# Nanobody designs against Holliday junction resolvase

Target, Holliday junction resolvase: MKTRSAKNKGKRLQNSVRDILLETFKDQLEPDDIKSTTMGESGEDIQLSPAARKLIPYAFECKNHEKLNIWSALEQAESNSEKGKPVLIFKRNRSKTYAVLEINDFIDLIK

Starting nanobody, numbered sequentially along the chain: QVQLQESGGGLVQAGGSLRLSCAASGNTYNINGLGWYRQAPGKEREFVAAIILDEYTRYADSVKGRFTISRDNAKNTVYLQMNSLKPEDTAVYYCASVNRAYWGQGTQVTVSS

Predicted complex (target, then binder):
Amino acid sequence: MKTRSAKNKGKRLQNSVRDILLETFKDQLEPDDIKSTTMGESGEDIQLSPAARKLIPYAFECKNHEKLNIWSALEQAESNSEKGKPVLIFKRNRSKTYAVLEINDFIDLIK
Amino acid sequence: QVQLQESGGGLVQAGGSLRLSCAASGNTYNINGLGWYRQAPGKEREFVAAIILDEYTRYADSVKGRFTISRDNAKNTVYLQMNSLKPEDTAVYYCASVNRAYWGQGTQVTVSS
């Protein structure tokens, strides 16, 4: 089984989410405020400083799988969420990247 | 560890087009987002465009609709297609990682009126 390829895909997605957040908040945060968690470590996939957490009150779970059990992924996002609202970021090869929020959290964003 | 090399700059008349290239080499696992910044003489460096995941793009308001960023993963190269160029686009253009840890040397773009 080739774990290196699966590990690299997960790392790339996680780093890409970090980069999207850094670009979005580049006028307010520094690179050290938003870091990607080392592969194999538990907890939230994106590490946020207290300043970053104030602007980004979310806990990210990133999955890059060809076949995803969305319910298991959502449970993991909730269980790893320590200091923010859980959000699942997922994609597969040659797909767009999607964010899944609990519906109340989504409604809070658009109201 | 990562080298970024810009090319494609030059002199062009207003209304013209240029395409800049940024080739990435070395240990590129740490480079997921790349972007373009520019600096005109006497001004601060400013953001131009960024691409992350080949699909997530951002543009400065001043270049939207005129500039297009794209990526060729097979060549580890990011492109900036600049159309409808204006004299105010004159600057040194730098390729950089989104976390700003890696920078190219810059390529001069000069737009004559």
């Amino acid at each position: 089984m080739k774990t290196r390829s699966a590990k690299n895909k997960g790392k790339r997605l996680q780093n890409s989410v970090r980069d999207i957040l850094l670009e979005t908040f580049k006028d307010q945060l520094e690179p050290d405020d938003i870091k990607s968690t080392t592969m194999g470590e538990s907890g939230e996939d994106i590490q946020l400083s207290p300043a970053a957490r104030k602007l980004i009150p979310y806990a990210f779970e990133c999955k890059n799988h060809e076949k995803l059990n969305i319910w298991s992924a959502l449970e993991q996002a909730e269980s790893n969420s320590e200091k923010g609202k859980p959000v699942l970021i997922f994609k597969r090869n040659r797909s767009k990247t999607y964010a899944v929020l609990e519906i109340n959290d989504f409604i809070d964003l658009i109201k | 560890q990562v080298q970024l090399q810009e090319s494609g700059g030059g002199l062009v008349q207003a209304g013209g087009s240029l395409r800049l290239s940024c080739a990435a080499s070395g240990n590129t696992y740490n480079i997921n987002g790349l972007g373009w910044y520019r600096q005109a003489p006497g001004k601060e460096r400013e953001f131009v465009a960024a691409i992350i995941l080949d699909e997530y793009t951002r543009y400065a308001d001043s270049v939207k609709g005129r500039f297009t960023i794209s990526r060729d993963n097979a060549k580890n190269t990011v492109y900036l297609q600049m159309n409808s160029l204006k004299p105010e686009d004159t600057a040194v253009y730098y390729c950089a990682s989104v976390n700003r840890a890696y920078w190219g040397q810059g390529t001069q773009v000069t737009v004559s009126s």

None of these binders was made or assayed, so all structures and effects on binding are computed predictions.

## CDR3 and target P31

The first design carried R100A in the binder's CDR3, where the arginine had rested against target P31. The predicted effect was neutral, and the starting nanobody remained the template, the best design so far and the basis for the next. Alanine only grazed P31, while binder N32 picked up a contact with target R12. The long side chain apparently contributed little in this setting.

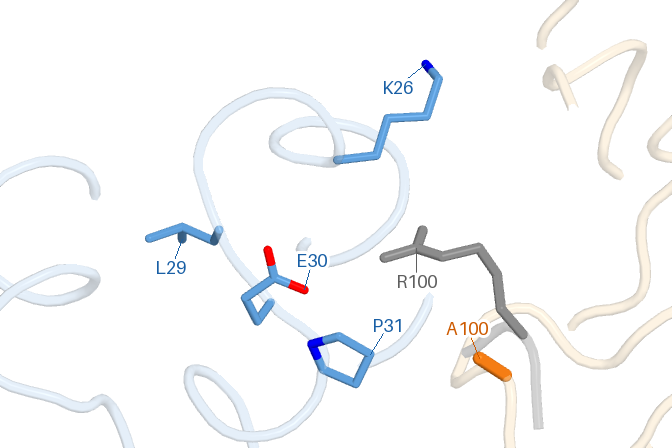
R100A is shown near target K26, E30 and P31, with the old side chain in gray, the new one in orange and target residues in blue. Throughout, dashed lines are the polar contacts of just the one model drawn; the text counts only contacts that most of the models share.

## CDR1 and CDR2 along the target's helical face

I52V shortened a CDR2 side chain that lay against target S16, D19 and I20. The change was computed to be favorable, and this design became the template. Valine kept all three partners. Elsewhere, the backbone of binder N30 gained a hydrogen bond to target R18 and binder A50 met target E23, although binder R71 came near the like-charged target R12. Removing one carbon may have let the nanobody settle closer to the helix.

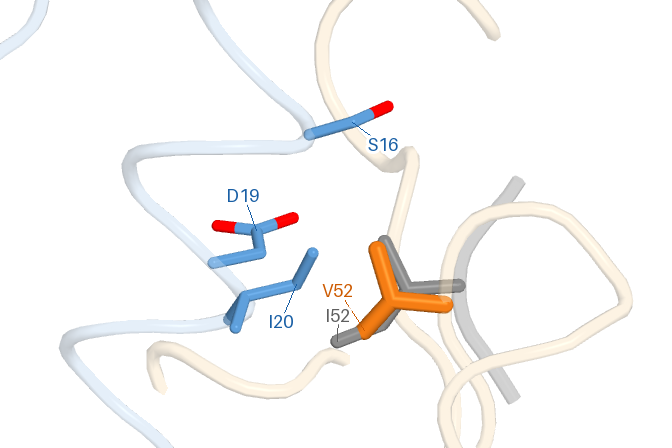
I52V is shown with target S16, D19 and I20.

In CDR1, N32Q lengthened a residue that touched target R12, N15 and S16 and formed hydrogen bonds to the R12 backbone and, through its own backbone, to target D19. The result was a predicted gain, and the change was kept. Glutamine gave up the bond to R12 but held the other contacts. Binder Y29 now touched target N8, and binder R71 was no longer near R12, so eased charge repulsion may have helped.

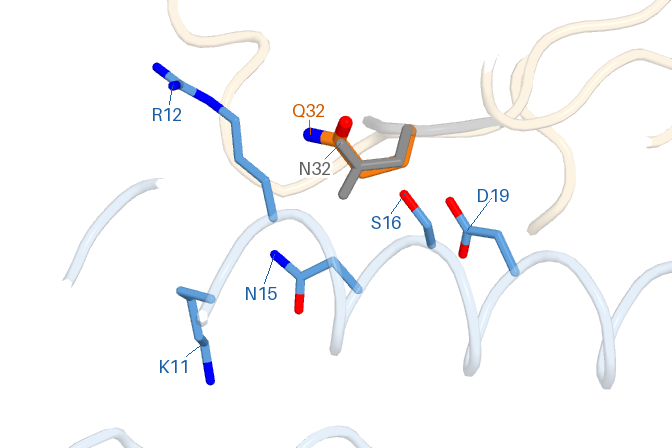
N32Q appears among target R12, N15, S16 and D19.

E55I replaced a CDR2 glutamate that was hydrogen-bonded to both the side chain and backbone of target T97. It was predicted to diminish binding and was dropped. Isoleucine leaned on target I20 instead, while binder R58 formed a salt bridge with target E23 but also approached the positive target K26. A branched hydrophobic residue here may have drawn the loop into a less suitable position.

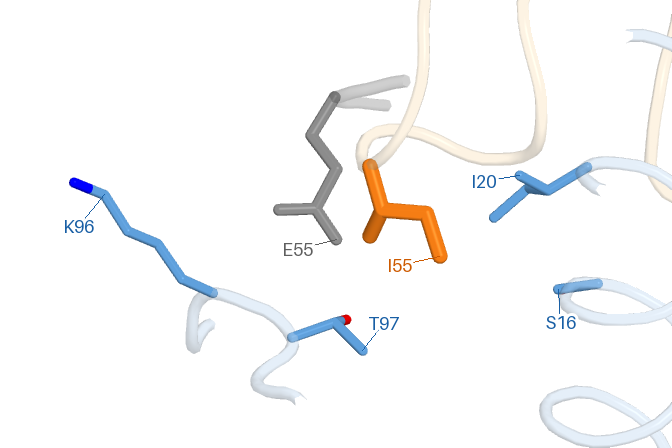
E55I is drawn with target S16, I20, K96 and T97.

V52N put an amide where the binder's valine met target S16, D19 and I20. The predicted effect was strongly negative, so valine stayed. The variant could not be placed reliably on the target. A likely explanation is that burying a polar group costs its bonds to water, with no suitable partners to replace them.

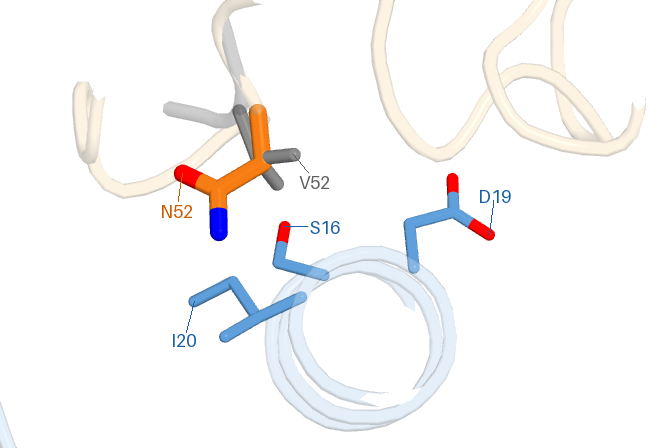
V52N is laid onto the template's pose beside target S16, D19 and I20.

A50K exchanged a small CDR2 residue touching target E23 for a long, positive one. This design was a far poorer predicted binder and was set aside. No dependable binding pose emerged. Although lysine could in principle pair with E23, there was probably too little room for it.

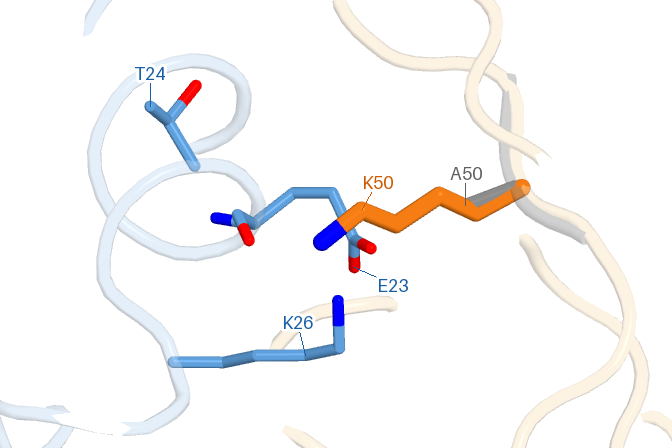
A50K is superimposed on the template's pose near target E23, T24 and K26.

V52K+R58S altered both the binder valine facing target S16, D19 and I20 and the CDR2 arginine lying against target E23. The pair gave a large predicted loss and was discarded. The modelled complex was too uncertain to interpret. Burying a charge at position 52 is a plausible cause, but the shortening of R58 may also have mattered.

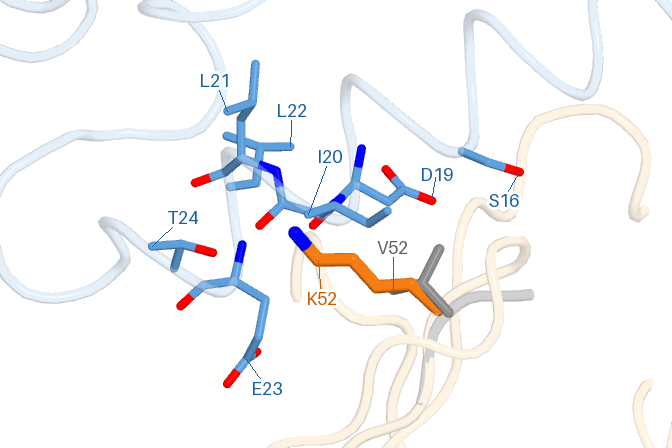
V52K is laid onto the template's pose with target S16, D19, I20 and their neighbors.

Y29L changed a CDR1 tyrosine that contacted target N8, K11 and R12 and made a backbone hydrogen bond to target N15. It was predicted to boost binding and entered the template. Leucine retained N8, R12 and the backbone bond, though it missed K11 in this model. No new contact explained the improvement.

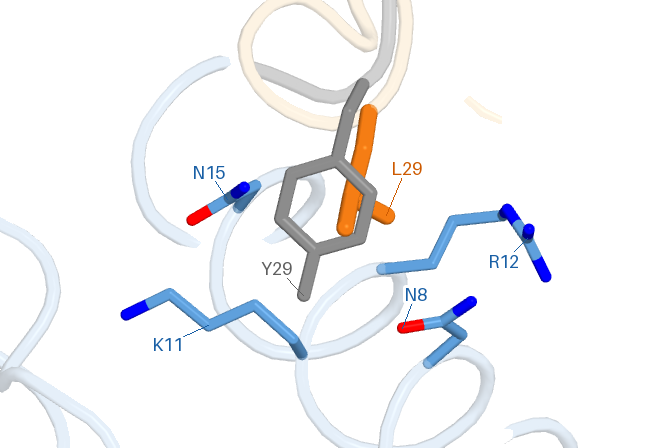
Y29L is shown against target N8, K11, R12 and N15.

E55S+Y56F changed two CDR2 neighbors. The glutamate had been hydrogen-bonded to the backbone of target T97, and the tyrosine had covered target I20 and E23 while bonding to target T24. The predicted effect was positive, and both changes were carried forward. Serine made no lasting contact, and phenylalanine stayed on I20 and E23 without the T24 bond. Those hydrogen bonds thus seemed dispensable, though neither change could be credited alone.

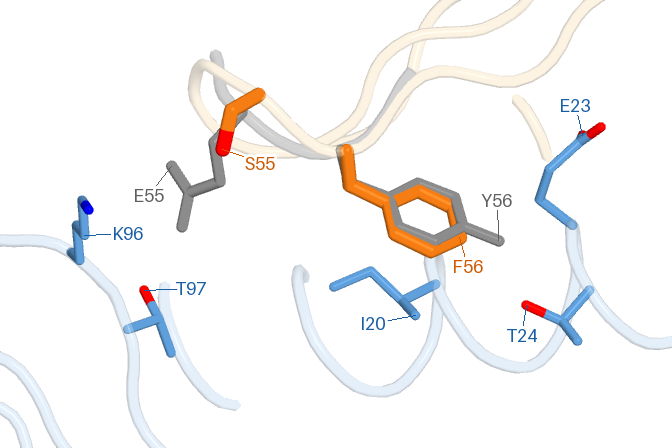
E55S+Y56F appears with target I20, E23, T24, K96 and T97.

F56L then removed the binder's aromatic ring from its place over target I20 and E23. This was computed to be highly unfavorable, and phenylalanine was retained. Leucine reached only I20. Binder N30 also lost a hydrogen bond to target N15, and binder L53 lost touch with target T97. The broad ring probably spanned I20 and E23 in a way that steadied the wider interface.

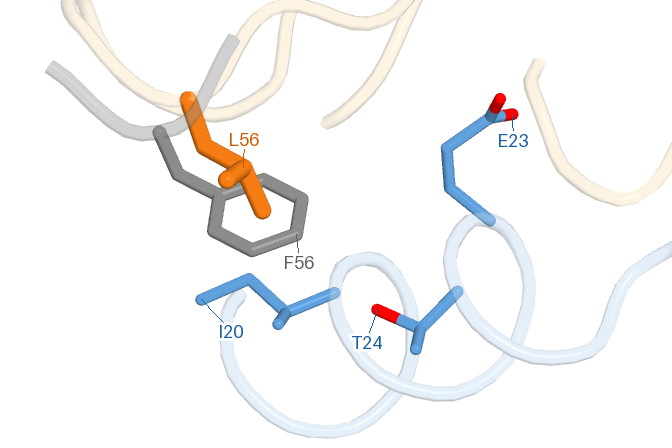
F56L is drawn beside target I20, E23 and T24.

## CDR1 with the neighboring loops

Q32Y+N99V combined changes in CDR1 and CDR3. The glutamine had lain along target R12, N15 and S16 with a backbone bond to target D19, and the asparagine had touched target P31. A large predicted loss left the template unchanged. Tyrosine contacted R12 and hydrogen-bonded to N15 but lost S16 and the D19 bond, while valine only brushed target R18, D19, L22 and P31. Binder L29 and N30 both lost their bonds to N15. The bulky ring may have displaced CDR1, although its effect was not separated from that of N99V.

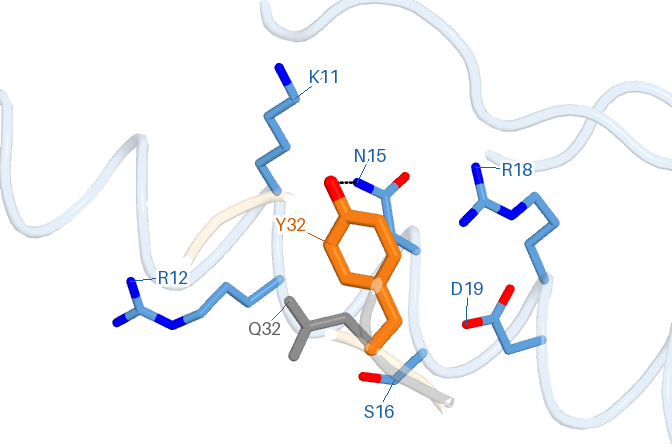
Q32Y is shown among target R12, N15, S16, R18 and D19.

L29D+V52H replaced two hydrophobic binder residues. The leucine had sat on target N8, K11 and R12 with its backbone bonded to N15, and the valine on target S16, D19 and I20. Together the changes were predicted to diminish binding sharply, and neither was kept. No reliable pose was found. Histidine may have been too large and polar for position 52, in line with the other substitutions there, but the aspartate could have contributed.

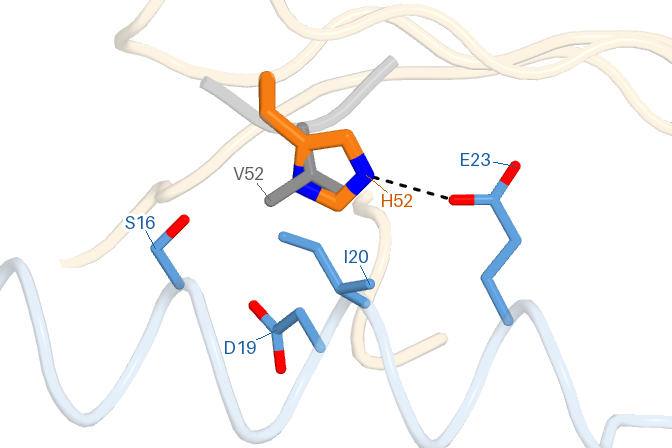
V52H appears with target S16, D19, I20 and E23.

## CDR2 beside target E23 and S16

R58L substituted leucine for the binder arginine resting on target E23. The predicted effect was strongly negative, and arginine stayed. Leucine still touched E23, but binder F56 no longer did. Arginine's length may have supported the ring, and its charge may have suited the acidic surroundings even without a salt bridge in the template.

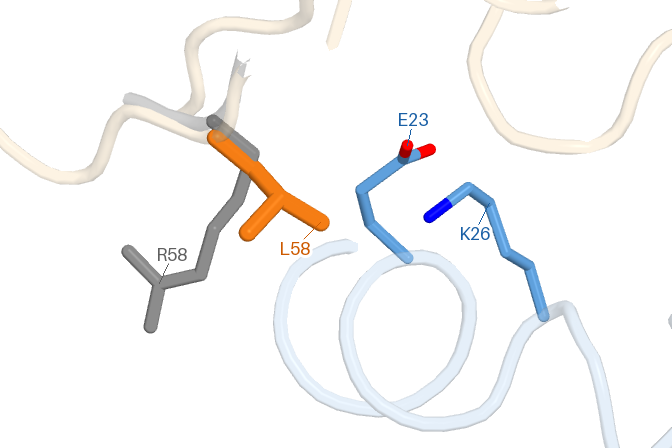
R58L is drawn next to target E23 and K26.

L53R introduced a positive charge at a CDR2 leucine that contacted target S16 and T97. The design was a much poorer predicted binder and was not taken further. Its position on the target could not be established. Repulsion from nearby target R12 is one possible reason.

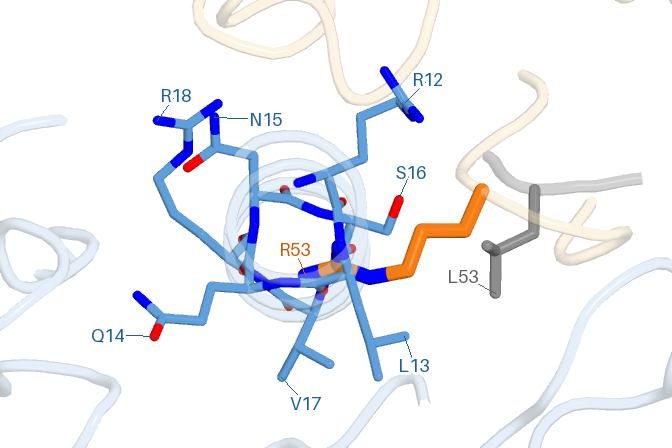
L53R is superimposed on the template's pose along target R12 through R18.

L53T put a smaller, polar residue at the same site between target S16 and T97. Predicted binding was essentially unchanged, and the template kept leucine. Threonine made only glancing contact with target S16 and I20, and binder N30 lost its side-chain hydrogen bonds to target N15 and R18. Neither those bonds nor leucine's packing appeared essential.

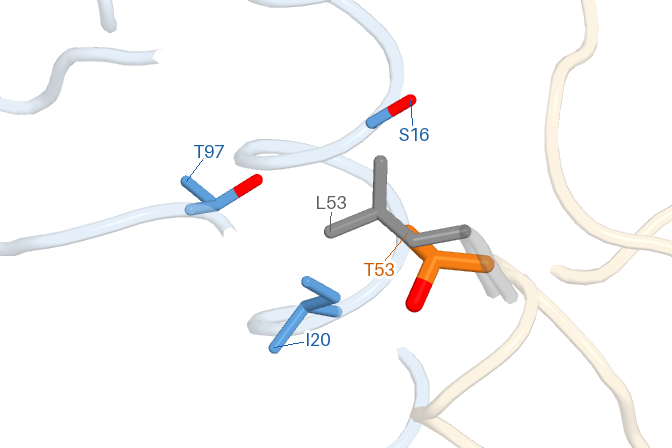
L53T is shown with target S16, I20 and T97.

L53Y swapped that leucine, with its contacts to target S16 and T97, for an aromatic residue. This was computed to be neutral as well, and the template stood. Tyrosine lay against target R12 instead, while binder N30 lost its bond to target N15 and binder F56 lost target E23. The new contact may have offset those losses. Since both a small and a large neutral residue were tolerated, arginine's problem was more likely charge than size.

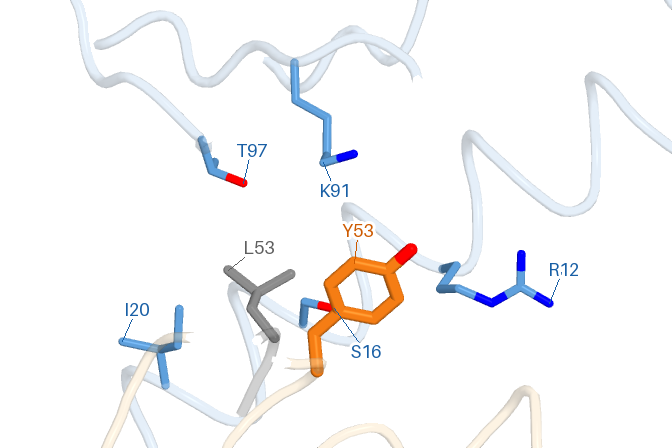
L53Y appears near target R12, S16, I20, K91 and T97.

## CDR3 and CDR1 at the ends of the site

V98T+R100H changed two CDR3 residues. The valine had nestled against target D19, L22 and E23, and in this template the arginine formed a salt bridge with target E30. The pair was computed to be unfavorable and was dropped. Threonine only skimmed D19 and E23, histidine had no persistent partner, and binder N30 lost a hydrogen bond to target R18. The neutral result for R100A points tentatively to lost packing at position 98, but that design came from a template without the salt bridge.

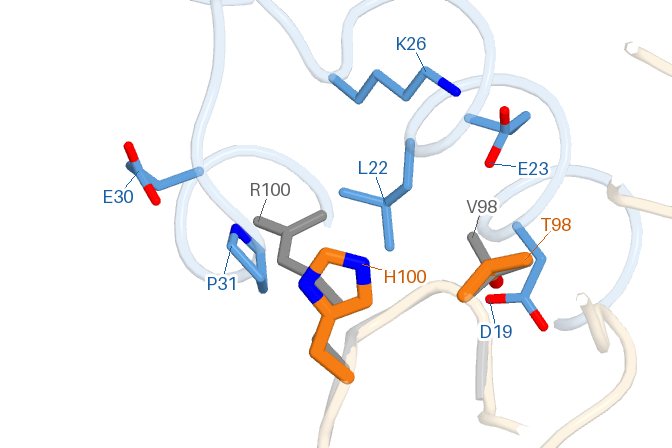
V98T+R100H is drawn with target D19, L22, E23, E30 and P31.

L29N+N30E altered adjacent CDR1 residues. The leucine had touched target N8, K11 and R12, the asparagine side chain had bonded to target N15 and R18, and their backbones had bonded to N15 and R18 respectively. There was no clear predicted gain or loss, so the template was retained. The new binder N29 touched and hydrogen-bonded to R12, while the side-chain bonds at position 30 disappeared. Both backbone bonds survived, which may explain the tolerance.

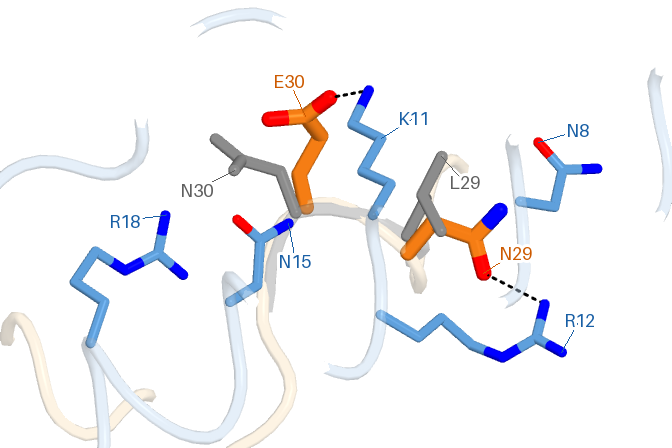
L29N+N30E is shown with target N8, K11, R12, N15 and R18.

## The whole interface

The best design overall was Y29L+N32Q+I52V+E55S+Y56F. It was a far better predicted binder than the starting nanobody, and its interface was modelled with confidence.

Final sequence: QVQLQESGGGLVQAGGSLRLSCAASGNTLNIQGLGWYRQAPGKEREFVAAIVLDSFTRYADSVKGRFTISRDNAKNTVYLQMNSLKPEDTAVYYCASVNRAYWGQGTQVTVSS

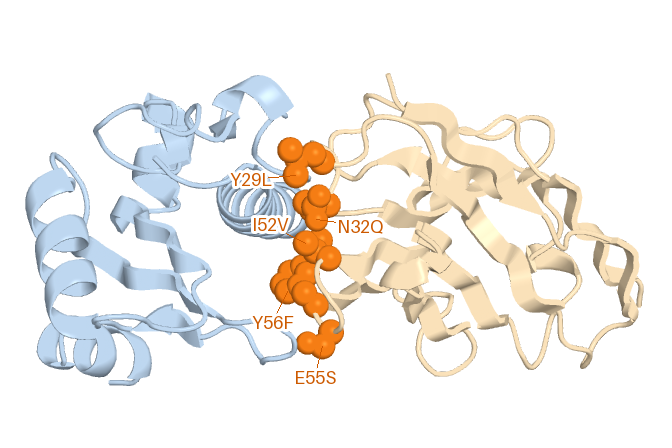
The final complex is shown with the target in pale blue, the binder in pale orange and the side chains that differ from the start as orange spheres.

The predictions favored a close fit of CDR2 against target S16, D19, I20 and E23. On the binder, that meant a small residue at 50, a compact hydrophobic valine at 52, an aromatic ring at 56 and arginine at 58. Serine at 55 was favored together with phenylalanine at 56, and position 53 accepted neutral side chains of several sizes.

In CDR1, the favored designs preserved backbone hydrogen bonds from binder positions 29, 30, 32 and 33 to target N15, R18 and D19. Glutamine was preferred to asparagine at 32 and leucine to tyrosine at 29, although 29 and 30 also tolerated a polar pair. In CDR3, the predictions supported keeping V98 against target L22 together with R100 near target E30.

The models argued against lysine at binder position 50, polar or bulky residues at 52, arginine at 53, isoleucine at 55, leucine at 56 or 58, and the Q32Y+N99V pair. Overall, they favored well-fitted side chains and intact backbone bonds over additional side-chain hydrogen bonds.